User: The target is a GIY-YIG domain-containing protein: MEEKKETIQKNYTYILKCSDGTLYTGWTNDLTKRLKAHNDGRGARYTKTRRPVALAYYESFCSKEEAMRREYEIKHLTRKEKEKLIQNQKENPA

The starting nanobody, numbered sequentially like the target, is: QVQLQESGGGLVQPGGSLRLSCAASGGSLGNYQTSWVRQAPGEGREWVSSIIELIDLTFYADSVKGRFTIARDNVKNTLYLLMDSLKSDDTAVYYCAKFGPIYEAGSRPHWGQGTQVTVSS

Predicted starting complex, target first:
């Protein structure tokens, strides 16, 4: 038996651009896996009929609670505010 | 308006290789997410692979991981799909799709016309 080492798990809040031009906000502890799930049609009811989807924005956090809090905040922004986040990240990549 | 044209498909035996190309005209591929999607006869479209410049990420459906490689050449304004170890299940029409500037409201992906890949023994 081999003992597994503990790894530090990153957590993400993200925005997707859907194929109908709308935006979807979510959180995940595995961004690559979550993006695959959305495009495979296993991500969410909203995105299933709006595939393919593209990653438009993300933020990373050390804790799940921080990512979930940020997801809540972003979900309550207007469309224009979300677009400003997306544009700001493209112009000022972290 | 950008136009996408796929090429490089054909008939190949199992275990063979092909390189698909998706040439863009009327607009740049740069700074955008691009994807390959395929459709087998009588089936819905299946996502294959994407390249996301925002996070410098390429990713693949489980069915093609380890066999396919997505790449982009900004000088030639062309997206590629390098397909190795082809199987009969890979038989499909392959399309490239491109999102425009992500921050533009209401934008939809642009699709090419597709290129046929047939893997048959």
């Amino acid at each position: 038996m081999e003992e597994k080492k503990e790894t530090i798990q990153k957590n993400y809040t993200y925005i997707l651009k859907c194929s109908d031009g709308t935006l979807y906000t979510g959180w995940t502890n595995d961004l690559t896996k979550r993006l695959k799930a959305h495009n495979d049609g296993r991500g969410a009811r909203y995105t299933k009929t709006r595939r393919p989807v593209a990653l438009a924005y993300y933020e990373s956090f050390c804790s799940k609670e921080e990512a979930m809090r940020r997801e809540y905040e972003i979900k309550h922004l207007t469309r224009k505010e979300k677009e400003k986040l997306i544009q700001n990240q493209k112009e000022n990549p972290a | 308006q950008v136009q996408l044209q796929e090429s490089g498909g054909g008939l190949v035996q199992p275990g063979g290789s092909l390189r698909l190309s998706c040439a863009a005209s009327g607009g740049s591929l740069g700074n955008y997410q691009t994807s390959w999607v395929r459709q087998a006869p009588g089936e819905g479209r299946e996502w294959v692979s994407s390249i996301i410049e925002l996070i410098d990420l390429t990713f693949y459906a489980d069915s093609v991981k380890g066999r396919f490689t997505i790449a982009r050449d900004n000088v030639k304004n062309t997206l590629y799909l390098l397909m190795d170890s082809l199987k009969s299940d890979d038989t499909a029409v392959y399309y490239c799709a491109k999102f425009g500037p992500i921050y533009e409201a209401g934008s939809r992906p642009h699709w090419g016309q597709g290129t046929q890949v047939t893997v048959s023994s």

Reply: All structures and outcomes here come from computational predictions of the interface, not from measurements.

User: What do Q33F and I102W do? Binder Q33 hydrogen-bonds to the backbone of target V53 and L55, while binder I102 contacts target K17 and A56.

Reply: They are predicted to impair binding severely. No reliable pose emerges. Phenylalanine cannot make glutamine's hydrogen bonds, and either ring may be too bulky.

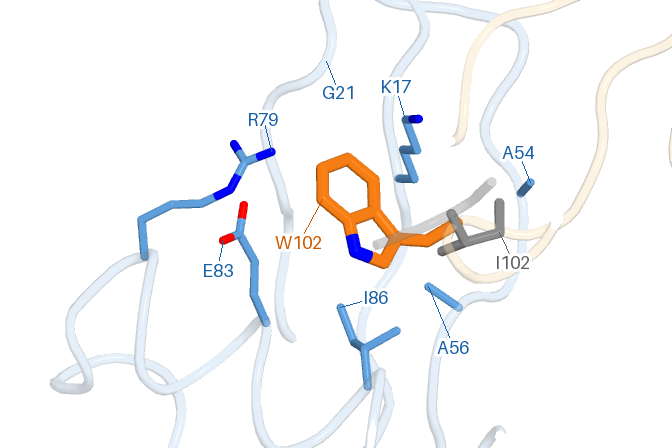
I102W near target K17, A56 and I86, with the old side chain gray, the new one orange and target residues blue. These views use one predicted model apiece and draw its polar contacts as dashes; the text goes by what most predictions agree on, which may be fewer bonds.

User: What about L54S with P109H? Binder L54 rests against target A56, Y58 and Q89, and binder P109 against target S19.

Reply: The predicted loss is large. The nanobody cannot be placed confidently, so the cause is unclear.

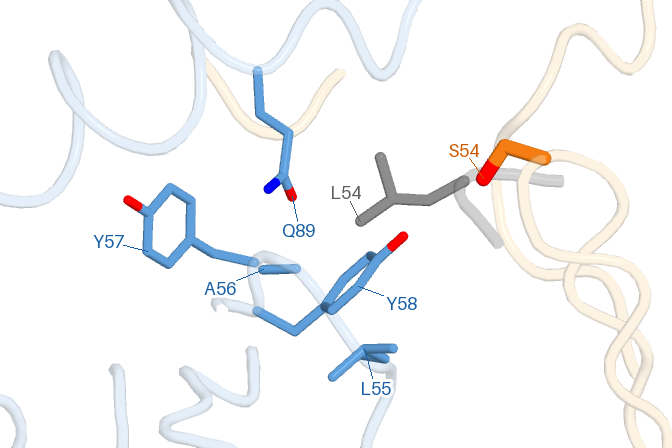
L54S beside target A56, Y58 and Q89.

User: And R108S? The arginine lies against target D20.

Reply: Predicted binding is essentially unchanged. Serine only grazes target K17 through S19 and G21, and binder S107 loses its hydrogen bond to target K17. The arginine seems dispensable.

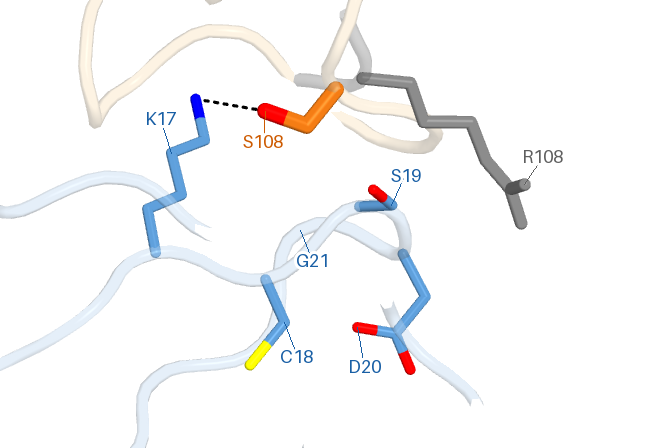
R108S near target S19, D20 and G21.

User: How does L57E fare? The leucine skims target T32 and L35.

Reply: It brings a large predicted gain and becomes the current lead. Glutamate only brushes target T32, while binder F59 and Y103 add contacts with target T32 and I86, respectively. A polar residue may suit this seemingly exposed position, but the contacts hardly explain so large an effect.

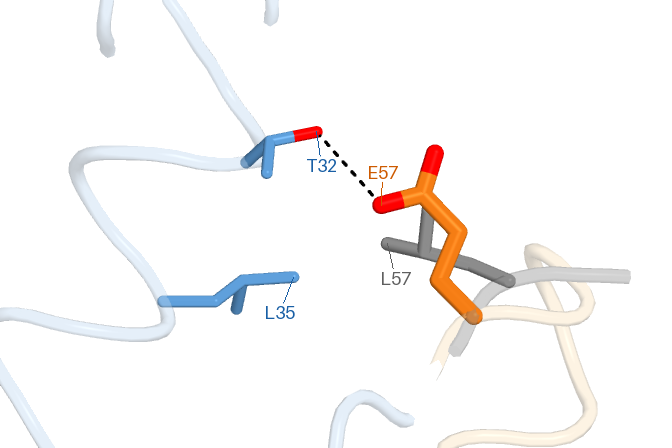
L57E beside target T32 and L35.

User: What of N31K with S35F? Binder N31 has a backbone hydrogen bond with target K90, and binder S35 just reaches target P52.

Reply: The pair makes little predicted difference and is not kept. Lysine meets target P93, and phenylalanine covers target P52 through A54. Binder Q33 loses its bond to target V53, possibly offsetting the added packing.

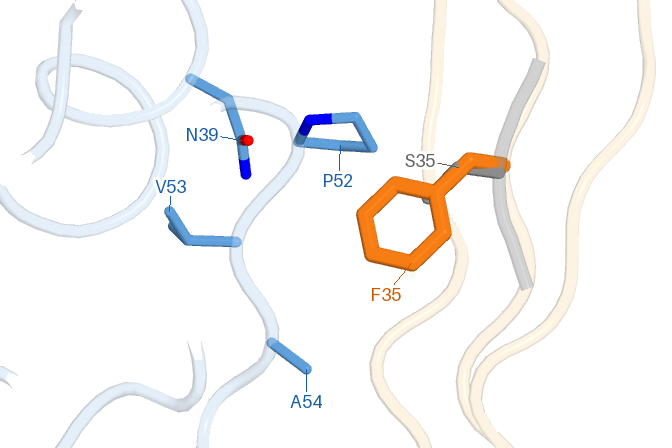
S35F near target P52, V53 and A54.

User: And E57L with I102A? Binder E57 brushes target T32. Binder I102 contacts target K17, A56 and I86, with a backbone hydrogen bond to that lysine.

Reply: This variant is predicted to impair binding. Leucine settles against target T32, alanine keeps only target I86, and binder N31 and Q33 each lose a hydrogen bond. Undoing L57E and shrinking residue 102 could both contribute.

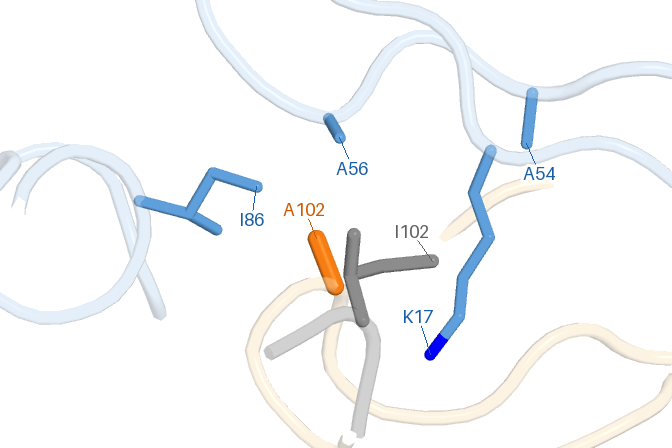
I102A among target K17, A56 and I86.

User: How about L54A with R108K? The leucine now touches target L55, Y57 and Y58, and the arginine hydrogen-bonds to target D20's backbone.

Reply: A large predicted loss follows. Alanine scarcely reaches target L55, and lysine touches target D20 without the bond. Reduced hydrophobic packing may matter, though neither change is isolated.

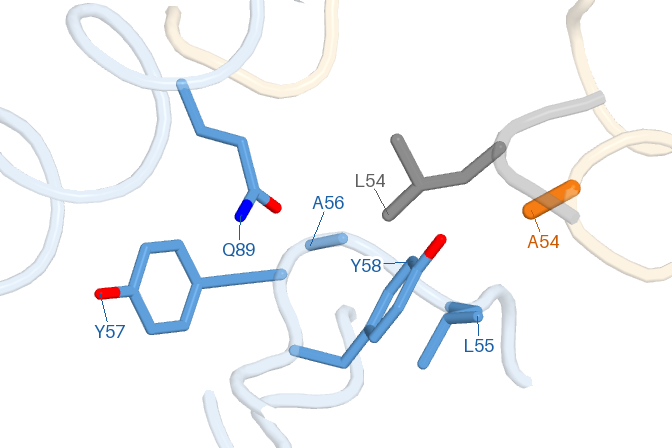
L54A facing target L55, Y57 and Y58.

User: What happens with I55M and P109L? The isoleucine sits on target L55 and Y58, the proline on target S19.

Reply: They are predicted to impair binding. Methionine trades target Y58 for L31, leucine adds target P52, and binder R108 stops packing against target D20. The stiffer original residues may fit better.

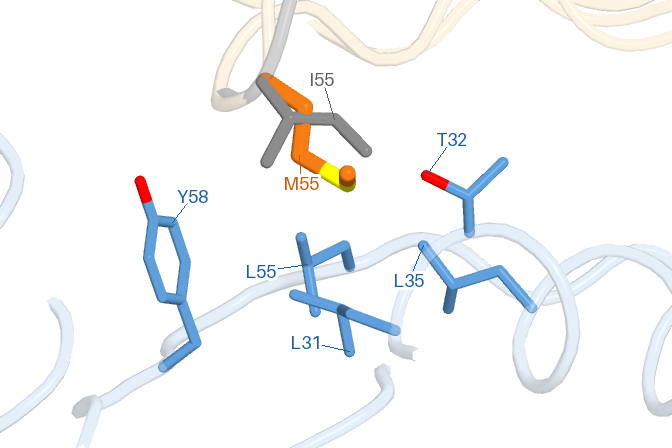
I55M near target L31, L55 and Y58.

User: And L54S with S107G? The leucine contacts target L55, Y57 and Y58, and binder S107 hydrogen-bonds to target K17.

Reply: Predicted binding holds level, so the current lead stays. Binder S54 has no stable contact and G107 only faint ones, but binder G100 replaces I102 in backbone bonding to target K17. That rearrangement may compensate for the missing leucine.

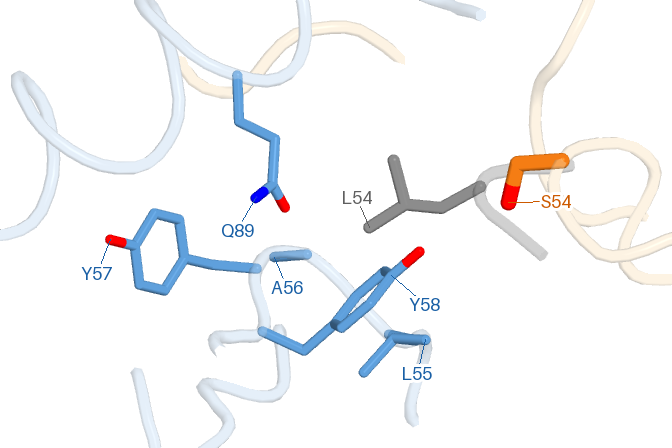
L54S facing target L55, Y57 and Y58.

User: What about S35R with Y103R? The serine grazes target P52, and the tyrosine leans on target I86 and Q87.

Reply: The predicted loss is severe, with no dependable pose. These sites may accommodate long, charged side chains poorly.

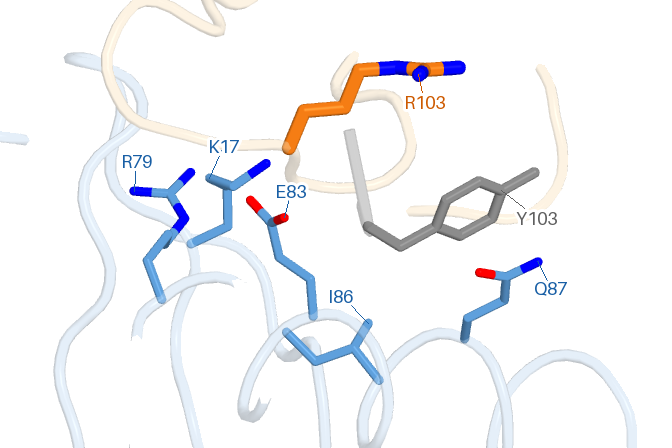
Y103R laid onto the earlier design's pose, near target E83, I86 and Q87.

User: And E57T with F99H? The glutamate brushes target T32, while the phenylalanine spans target K17, C18, P52, V53 and A54.

Reply: These changes are predicted to impair binding greatly. Threonine still skims target T32, but histidine retains only target P52 and A54. Its polar ring probably suits this largely nonpolar patch less well, and losing the glutamate may also count.

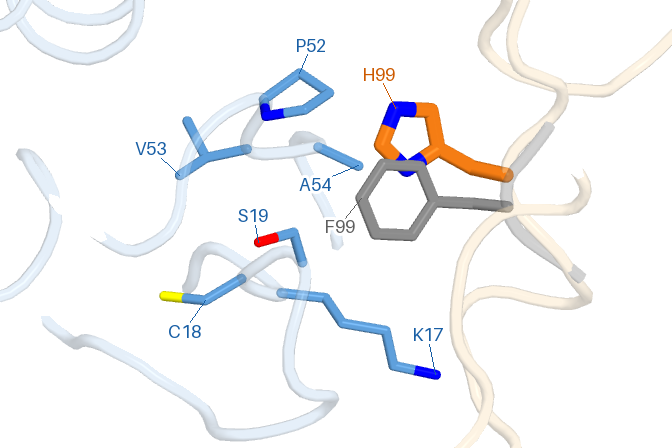
F99H among target K17, P52 and A54.

User: How do I102Y and S107G fare? The isoleucine touches target K17, A56 and I86, and both old residues hydrogen-bond to that lysine.

Reply: They are predicted to improve binding, and both enter the current lead. Tyrosine lies against the target helix at E83 and Q87, while binder Y103 loses its packing on that helix. Glycine makes little contact, and backbone bonding to target K17 passes from binder residues 102 and 104 to G100. Glycine's flexibility may let the loop resettle.

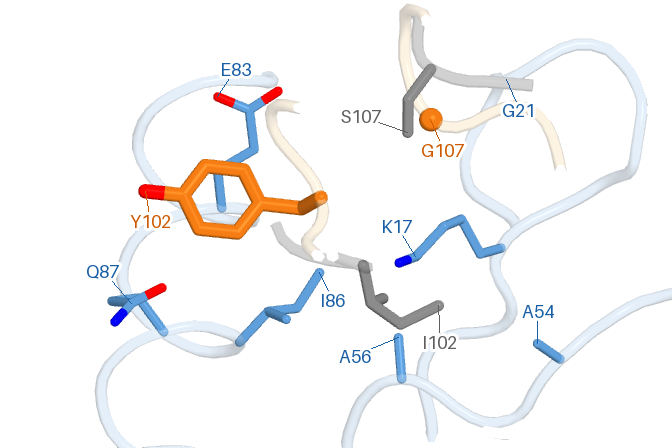
I102Y and S107G near target K17, E83 and Q87.

User: What of P101D with Y102I? The proline grazes target K17, and the tyrosine contacts target E83 and Q87.

Reply: There is a predicted gain, making this the current lead. Aspartate lightly touches target K17 and K90, and isoleucine nestles against target K17, E83 and I86. Binder Y103 returns to the helix, and binder E53 forms a salt bridge with target K90. Negative charge near the lysines plausibly helps, though the changes are not separated.

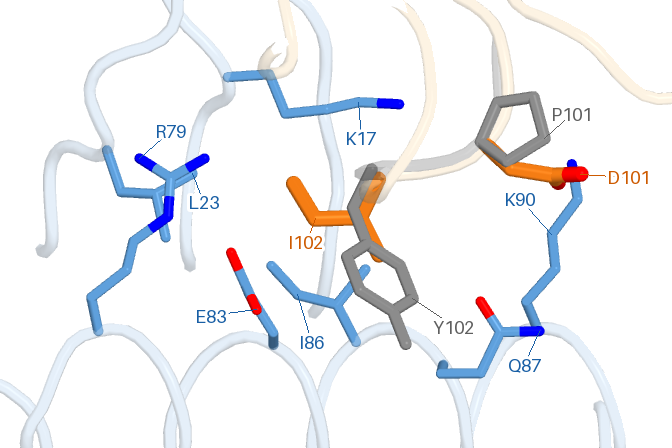
Y102I and P101D near target K17, I86 and K90.

User: And Q33V with E57S? The glutamine bonds to the backbone of target V53 and L55 and touches A54. The glutamate skims target T32.

Reply: The result is a predicted loss. Valine keeps only target A54, serine has no lasting contact, and the salt bridge to target K90 disappears. Valine's lack of side-chain hydrogen bonds likely contributes.

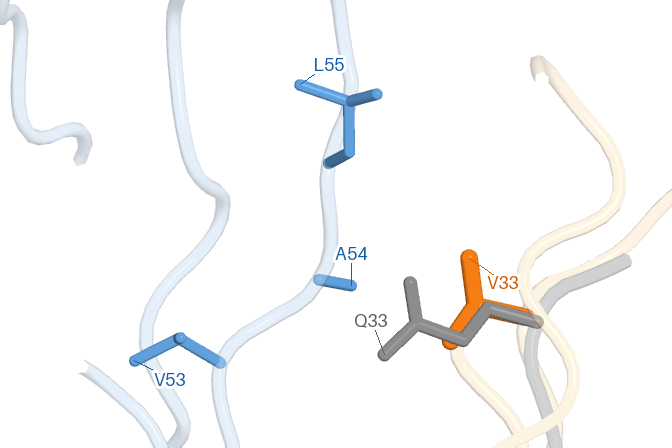
Q33V beside target V53, A54 and L55.

User: How about I52D with F99Y? The isoleucine meets target L35 and L55, and the phenylalanine covers target K17, C18 and P52 through A54.

Reply: The pair is predicted to impair binding sharply. The pose shifts, aspartate hardly reaches the leucines, and tyrosine keeps only target K17 and A54. Both add polarity against nonpolar surfaces, a likely cost.

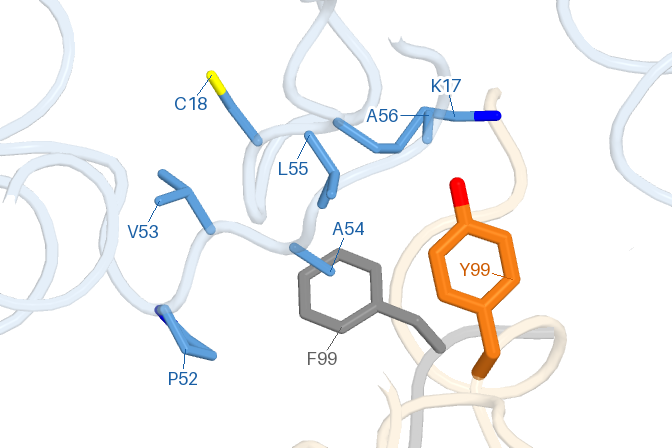
F99Y near target K17, P52 and A54.

User: What does F99D do alone, replacing the ring on that same patch?

Reply: It causes a large predicted loss. Aspartate retains just target A54, and binder N31, Y32 and E53 lose their interactions with target K90. A short, charged side chain apparently cannot replace the ring's packing.

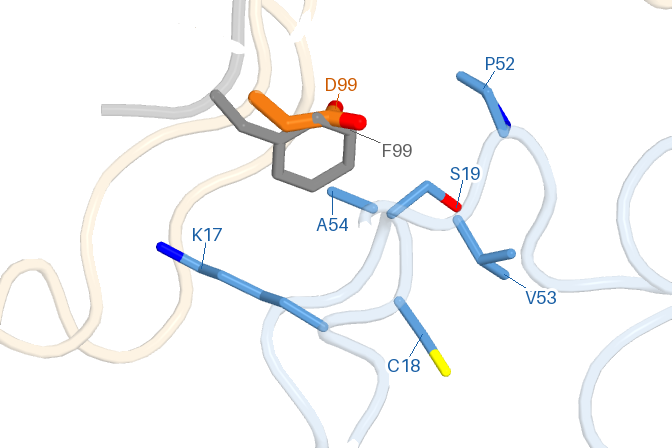
F99D among target C18, P52 and A54.

User: Which design ranks best overall?

Reply: The one carrying L57E, P101D and S107G, a large predicted gain over the start: QVQLQESGGGLVQPGGSLRLSCAASGGSLGNYQTSWVRQAPGEGREWVSSIIELIDETFYADSVKGRFTIARDNVKNTLYLLMDSLKSDDTAVYYCAKFGDIYEAGGRPHWGQGTQVTVSS

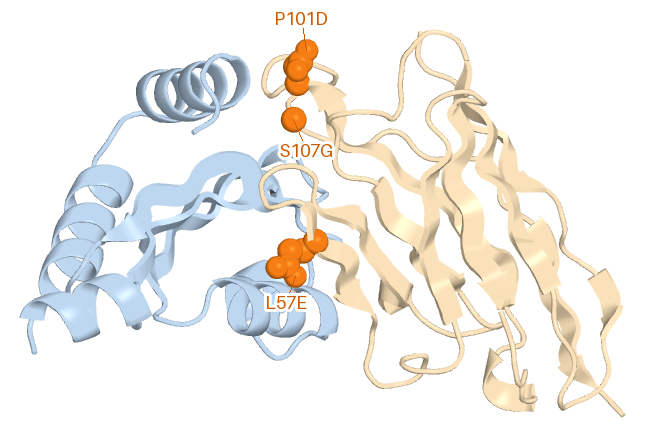
The final complex, with the target pale blue, the binder pale orange and side chains differing from the start as orange spheres.

User: What does this target want from a binder?

Reply: The predictions favor a hydrophobic center, most clearly binder F99 over target C18 and P52 through A54. Paired changes also point to binder I52, L54 and I55 around target L55, although L54S is tolerated alongside S107G. They likewise favor binder Q33 bonding to the target's backbone, and binder I102 and Y103 against the target helix spanning E83 to Q87.

Around that center, the predictions prefer glutamate at binder position 57 and, less certainly, aspartate at 101 near the target's lysines, with glycine at 107. They argue against polar replacements for binder F99 and, on paired evidence only, against charge at binder positions 35, 52 or 103 and nonpolar replacements for binder Q33.